# Designing a minibinder for a bacterial DUF3237 family protein

Target, a bacterial DUF3237 family protein: MNSQMIESNITNAVKYLFDEQIVLTGITEYGISWEEMLNGEVQIPQNGARFDITFEGNVVGDAIKGVIKGTDYLEIRTDGKFMLHIQARIVTDDGETIAVKETGISTPGDNGIARLNLNMDFYTSAGKYNWLNSKQVWAVGEVDMINGLVNMKGYSN

Starting binder, 66 residues long: SLEEEHARLLIQNRDANQRYFAELEENADDDEKFAEIDERYDEAMDKYFEKIAEVEAELEEEEAAQ

Predicted structure:
């Protein structure tokens, strides 16, 4: 077996699936101000902080195109690591509905930009899209924390 | 090739993220383990981010040269 064939097989294990363009639309606070925490005016408590962050946006791809809406049930550890727990839905341009459950990490970067790493689980009974139910899907992207803008690329096996 | 390296990095990212959550769940009551788990994840992500920006920039150059 030569290394050219081995390397070619690896590209078959990762398929680009979609882009997401997301706007954060609302925040529910549970005793700690989101703005004050981001500005450094309040420390994250020893037991962490909790926020619900609503969002909406577009999913753009050859196999999936539509509008996504959901909520990040965000947990922030006392060391500042953002633990994302998302439930969302996609309404496709052709009128089907896909459930999405996401888990992941947001890591602070430069200039108010955070890096996102998400695992995504899809569910639908709609026949055109139910191939998603068995796919291993993940996404990488960036959050502009100041402006509430998210850009993600999604990949599957 | 650049395409193969890109795919390899994306798989490494997926695997690191999945491993991280699995390890946190398995060790939920052991704070000393959290530091070890965090260190492994942060090291994997640092390596990923160093390489992925370079590889994607090179892929864009390669595509533009067509």
């Amino acid at each position: 077996m030569n290394s050219q064939m081995i390397e070619s097989n690896i590209t078959n294990a990762v398929k680009y699936l979609f882009d997401e363009q997301i706007v954060l639309t609302g925040i529910t606070e549970y005793g700690i101000s989101w703005e004050e925490m981001l500005n450094g005016e309040v420390q994250i408590p020893q037991n962490g902080a909790r926020f619900d962050i609503t969002f909406e946006g577009n999913v753009v791809g050859d196999a999936i195109k539509g509008v996504i809406k959901g909520t990040d049930y965000l947990e922030i550890r006392t060391d500042g690591k953002f633990m994302l727990h998302i439930q969302a839905r996609i309404v496709t341009d052709d009128g089907e509905t896909i459930a999405v459950k996401e888990t992941g990490i947001s890591t602070p970067g430069d200039n108010g930009i955070a890096r996102l790493n998400l695992n995504m689980d899809f569910y639908t009974s709609a026949g055109k899209y139910n191939w998603l139910n068995s796919k291993q899907v993940w996404a990488v992207g960036e959050v502009d924390m100041i402006n509430g803008l998210v850009n993600m690329k999604g990949y599957s096996n | 090739s650049l395409e193969e390296e890109h795919a390899r990095l994306l798989i490494q990212n997926r695997d690191a993220n999945q491993r991280y959550f699995a390890e946190l769940e398995e060790n939920a009551d052991d704070d000393e383990k959290f530091a070890e788990i965090d260190e492994r994840y942060d090291e994997a992500m640092d390596k990923y981010f160093e390489k992925i920006a370079e590889v994607e920039a090179e892929l864009e150059e390669e595509e533009a040269a067509q």

The binder presents two helices to the target. The site includes a target helix carrying Ile10 and Thr11, the adjoining Val14, and strands that mix nonpolar residues (Ile105, Trp138), asparagines (Asn117, Asn119) and positive charges (Arg77, Lys81, Arg115).

Every structure and effect described here is predicted, and none is measured. Each design is compared with the parent sequence, meaning the best so far, and its swaps carry forward only if it improves on that parent.

## 1. Position 20

What happens if binder tyrosine 20, in the first helix, changes to isoleucine?

Result: Computed binding goes down. Tyr20 hydrogen-bonds to target Arg77 and rests against Ile105, whereas isoleucine makes no lasting contact. The shorter, branched side chain probably lacks the reach, and new contacts farther along the binder do not compensate.

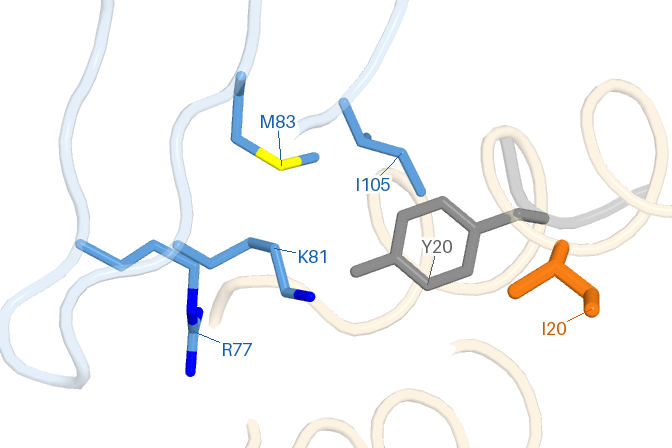
Tyrosine 20 to isoleucine near target Arg77 and Ile105, with the old side chain gray, the new one orange and target residues blue. In every panel, a dashed line is a polar contact in that particular model; the discussion ignores those that don't recur across predictions.

## 2. Position 17

Does swapping first-helix asparagine 17 to threonine matter?

Result: The swap is predicted to be harmless, but brings no gain. Asn17 lies against target Asn117, while threonine only grazes Ile105, Asn117 and Asn119. Neither small polar residue seems to contribute much.

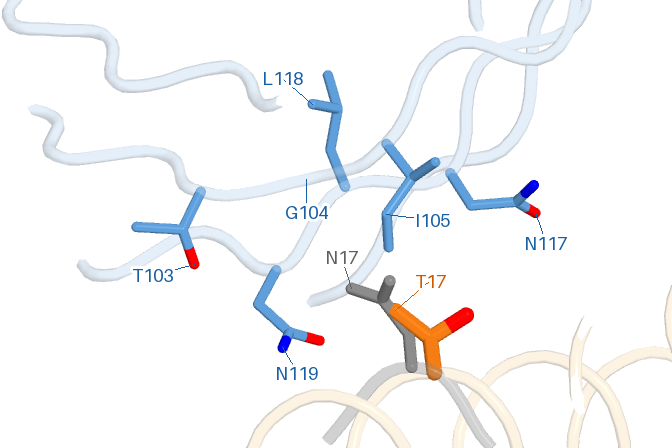
Asparagine 17 to threonine near target Ile105, Asn117 and Asn119.

## 3. Position 13

How does asparagine 13 to glutamine, one helical turn earlier, fare?

Result: This design is a poorer predicted binder. Asn13 hydrogen-bonds to target Asn117. Glutamine touches target Asn117 and Val140 but loses the bond, probably because its extra methylene misplaces the amide.

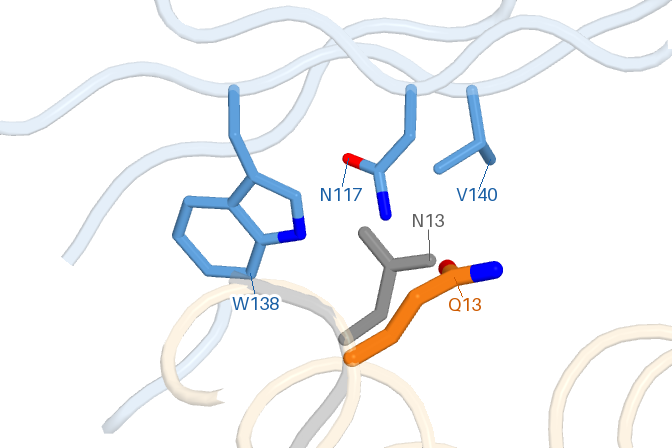
Asparagine 13 to glutamine near target Asn117, Trp138 and Val140.

## 4. Position 7

What follows from alanine 7 to leucine, early in the binder's first helix?

Result: The swap is expected to hurt badly. Ala7 nestles among target Ile10, Thr11 and Val14, while leucine keeps only Val14. The space seems to suit a methyl group, with little room for more.

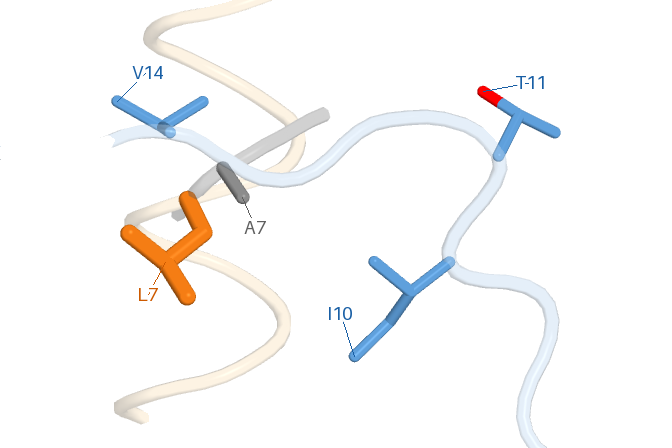
Alanine 7 to leucine near target Ile10, Thr11 and Val14.

## 5. Position 45

In the binder's second helix, what does methionine 45 to glutamine do?

Result: Computed binding stays about level. Methionine brushes target Asn117, and glutamine brushes both Arg115 and Asn117. Neither flexible side chain engages firmly, which may explain the tie.

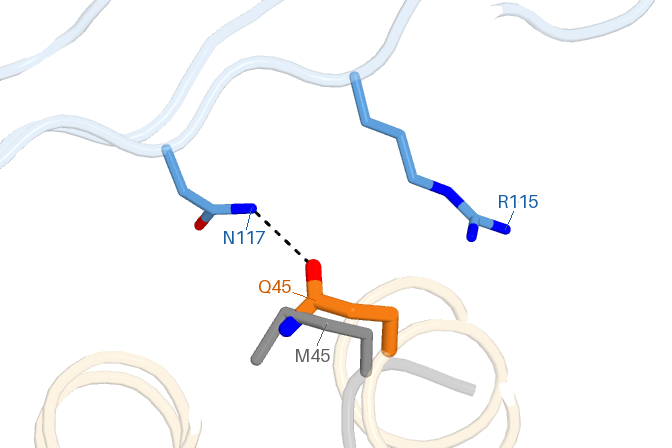
Methionine 45 to glutamine near target Arg115 and Asn117.

## 6. Position 45

What about methionine 45 to valine?

Result: This swap is expected to enhance affinity, and Val45 enters the parent sequence. Valine itself only skims target Arg115 and Asn117. However, binder Phe49 now meets target Asn117 and Val140, and binder Asn17 hydrogen-bonds to the target backbone at Asn117. The compact side chain may let its neighbors settle closer.

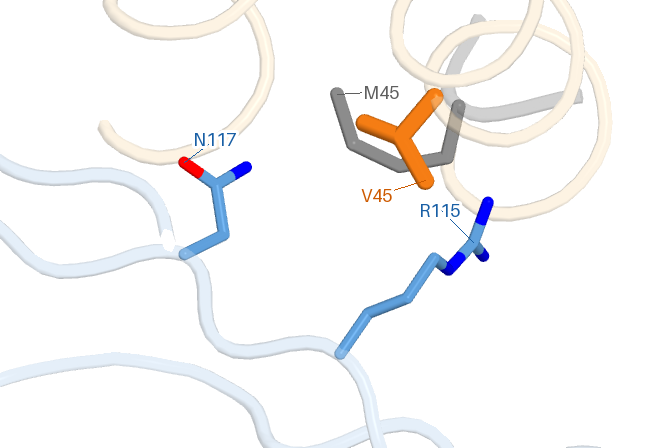
Methionine 45 to valine near target Arg115 and Asn117.

## 7. Position 10

How does the binder respond to leucine 10 to phenylalanine in its first helix?

Result: The swap is predicted to be harmful. The ring keeps leucine's contacts with target Val14 and Tyr155 and also touches Trp138 and Val140, but the backbone hydrogen bond to Trp138 disappears. Binder Arg14 and Asn17 lose their bonds to target Gln136 and Asn117 too, suggesting that the bulk shifts the helix.

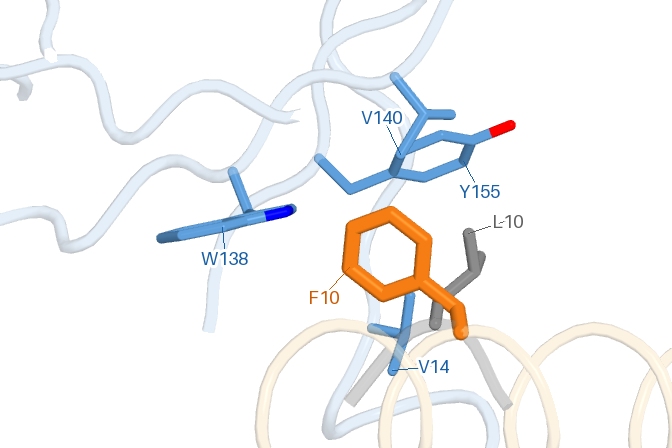
Leucine 10 to phenylalanine near target Val14, Trp138, Val140 and Tyr155.

## 8. Position 43

Does a second-helix charge reversal, glutamate 43 to lysine, make a difference?

Result: Predicted affinity hardly moves. Neither residue makes sustained contact with the target, so the charge probably matters little to the interface.

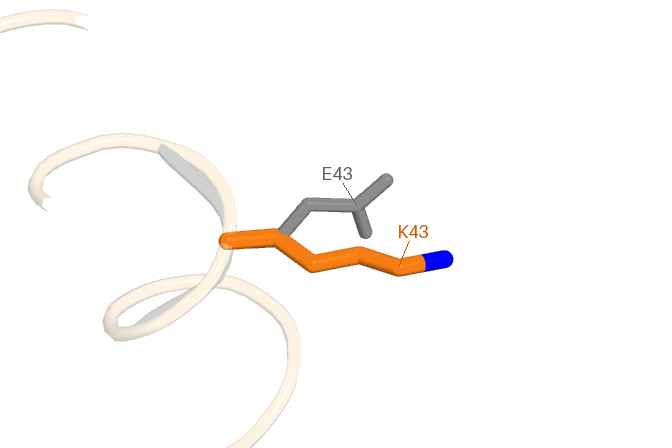
Glutamate 43 to lysine, with no target residue close enough to draw.

## 9. Position 38

What comes of swapping second-helix aspartate 38 to asparagine?

Result: The predicted effect is neutral. Asparagine gives up a salt bridge to target Arg77, but replaces a like-charge pairing with target Asp79 by a hydrogen bond. These changes may cancel. Binder Tyr20 also loses its bond to Arg77, at no evident net cost.

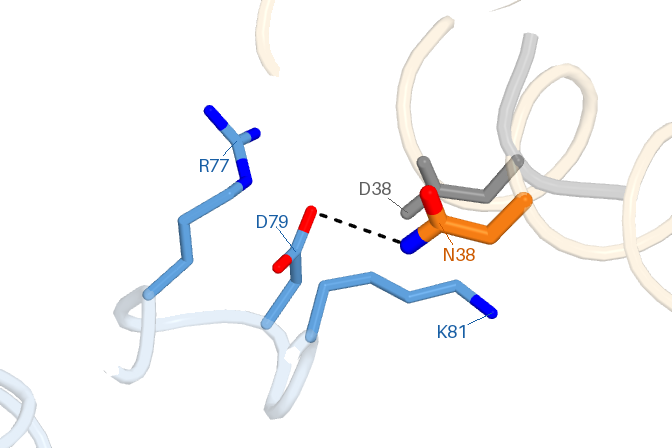
Aspartate 38 to asparagine near target Arg77, Asp79 and Lys81.

## 10. Position 3

Near the binder's amino terminus, how does glutamate 3 to methionine fare?

Result: Computed binding goes down sharply. Glu3 only grazes target Thr11, and methionine finds no stable partner. Binder Glu4, Ile11 and Arg14 lose contacts with target Thr11, Ile10 and Gln136, respectively. The contacts of position 3 itself do not explain so large a drop.

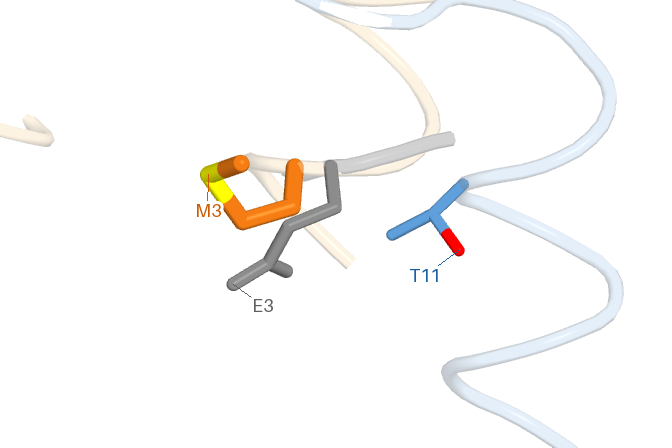
Glutamate 3 to methionine near target Thr11.

## 11. Position 20

What if binder tyrosine 20 changes to histidine, another aromatic residue?

Result: The swap is expected to reduce affinity. Histidine keeps target Ile105, loses Met83, and hydrogen-bonds to Lys81 instead of Arg77. Since design 9 tolerates losing the Arg77 bond, tyrosine's size and shape may be what both histidine and isoleucine lack.

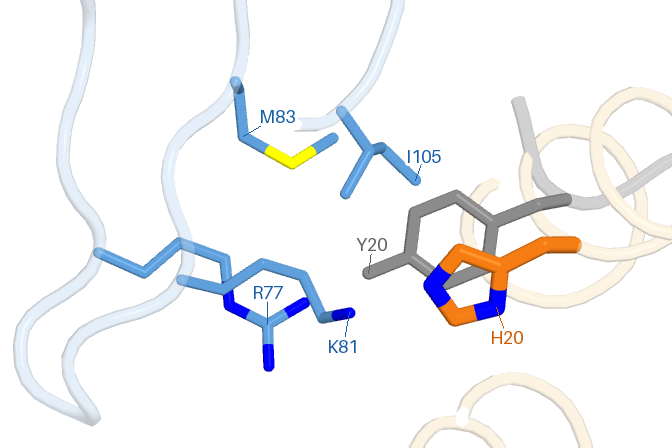
Tyrosine 20 to histidine near target Arg77, Lys81, Met83 and Ile105.

## 12. Positions 3, 4 and 21

What do glutamate 3 to proline, glutamate 4 to alanine and phenylalanine 21 to alanine do together in the first helix?

Result: They make a poorer predicted binder. Pro3, like glutamate, just brushes target Thr11. Ala4 trades target Ser8, Ile10 and Thr11 for Glu7. Ala21 only skims target Ile105, where phenylalanine covers Met83, Gly104 and Ile105. Reduced packing is a plausible cause, though no single swap can be blamed.

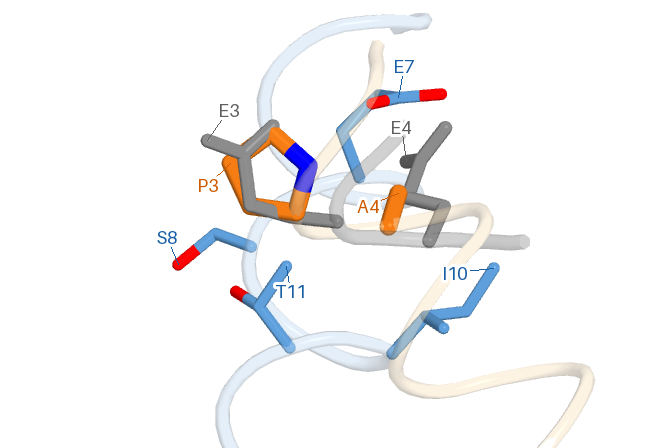
Glutamate 3 to proline and glutamate 4 to alanine near target Glu7, Ser8, Ile10 and Thr11.

## 13. Positions 17, 18 and 50

How does the binder fare with asparagine 17 to phenylalanine, glutamine 18 to tryptophan and, in the second helix, glutamate 50 to threonine?

Result: The combination is expected to help, and all three swaps join the parent sequence. Phe17 gives up a hydrogen bond but spreads across target Gly104, Ile105, Asn117, Leu118 and Asn119. Trp18 preserves a hydrogen bond to target Asn119 and reaches Gln136. Position 50, previously out of contact, lightly touches target Arg115. The rings probably bury more strand surface, although individual contributions remain unresolved.

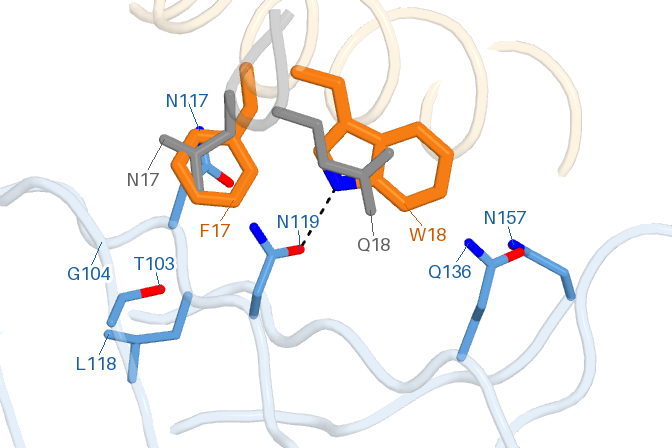
Asparagine 17 to phenylalanine and glutamine 18 to tryptophan near target Gly104, Asn117, Asn119 and Gln136.

## 14. Position 21

What is the effect of swapping binder phenylalanine 21 to glutamate?

Result: Computed binding goes up, and Glu21 is kept. It exchanges nonpolar contacts with target Met83 and Ile105 for a hydrogen bond to Asn119. With binder Phe17 now covering Ile105, a polar partner may be worth more here than another ring.

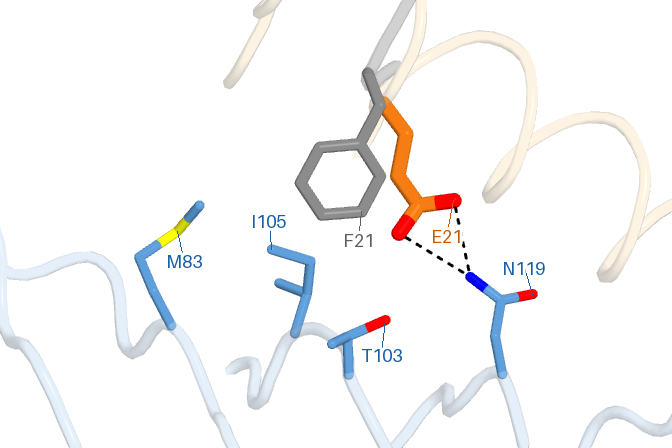
Phenylalanine 21 to glutamate near target Met83, Ile105 and Asn119.

## 15. Positions 7, 49 and 56

Across both binder helices, what follows from alanine 7 to methionine, phenylalanine 49 to tryptophan and glutamate 56 to leucine?

Result: These swaps are expected to reduce affinity greatly. Met7 touches target Val14 instead of Ile10 and Thr11. Trp49 keeps target Arg115 and Val140 but trades Asn117 for Gly141 and Glu142. Leu56 loses faint contacts with target Lys153 and Tyr155. The resemblance to design 4 suggests crowding at position 7, without isolating it.

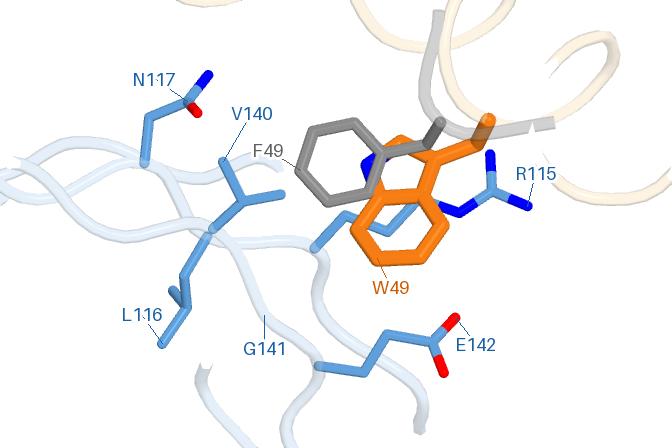
Phenylalanine 49 to tryptophan near target Arg115, Asn117, Val140 and Glu142.

## 16. Positions 17, 21 and 49

What happens to the binder with phenylalanine 17 to valine, glutamate 21 to tyrosine and phenylalanine 49 to lysine?

Result: It becomes a far poorer predicted binder. Val17 retains only target Asn117. Tyr21 meets target Met83 and Ile105 and hydrogen-bonds to the Gly104 backbone rather than Asn119. Lys49 loses target Asn117 and Val140 and puts a positive charge beside Arg115. Lost coverage and repulsion may both contribute.

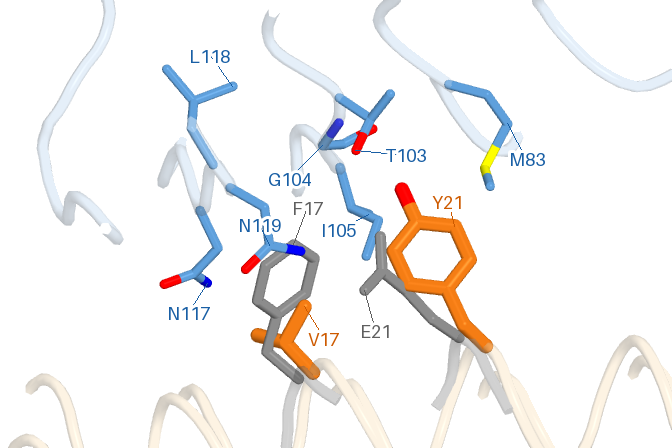
Phenylalanine 17 to valine and glutamate 21 to tyrosine near target Met83, Ile105, Asn117 and Asn119.

## What this target wants

Design 14 is the best overall and a far better predicted binder than the start. It carries Phe17, Trp18, Glu21, Val45 and Thr50.

Final sequence: SLEEEHARLLIQNRDAFWRYEAELEENADDDEKFAEIDERYDEAVDKYFTKIAEVEAELEEEEAAQ

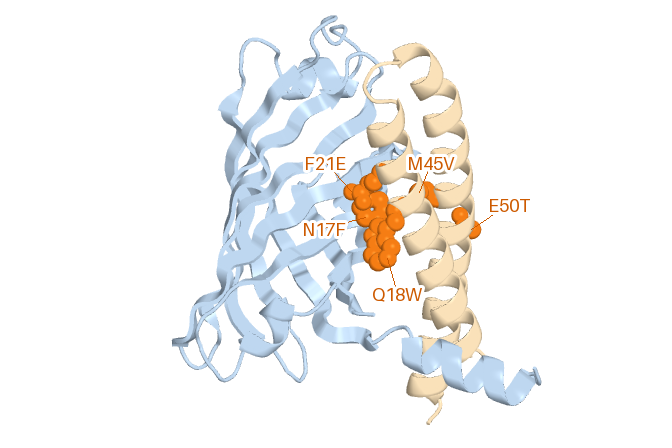
The final complex, with the target pale blue, the binder pale orange and side chains that differ from the start as orange spheres.

On the binder's first helix, the predictions favor a small Ala7 against target Ile10 and Thr11, an aliphatic Leu10 against Trp138 and Tyr155, and the short amide of Asn13 bonded to Asn117. Over the target strands they favor aromatic binder residues: Tyr20, plus Phe17 and Trp18, whose gain comes as a package with Thr50. In that setting, they prefer a polar Glu21 bonded to target Asn119.

On the second helix, they favor compact Val45 beside aromatic Phe49, which covers target Arg115, Asn117 and Val140. Binder Asp38, Asp42 and Asp46 form modelled salt bridges with target Arg77, Lys81 and Arg115, respectively, although the charge at 38 appears dispensable.

The predictions argue against larger side chains at binder positions 7, 10 and 13, smaller ones at 20, and methionine at 3. Less certainly, because the swaps occur together, they also discourage a small residue at 17 and a positive charge at 49.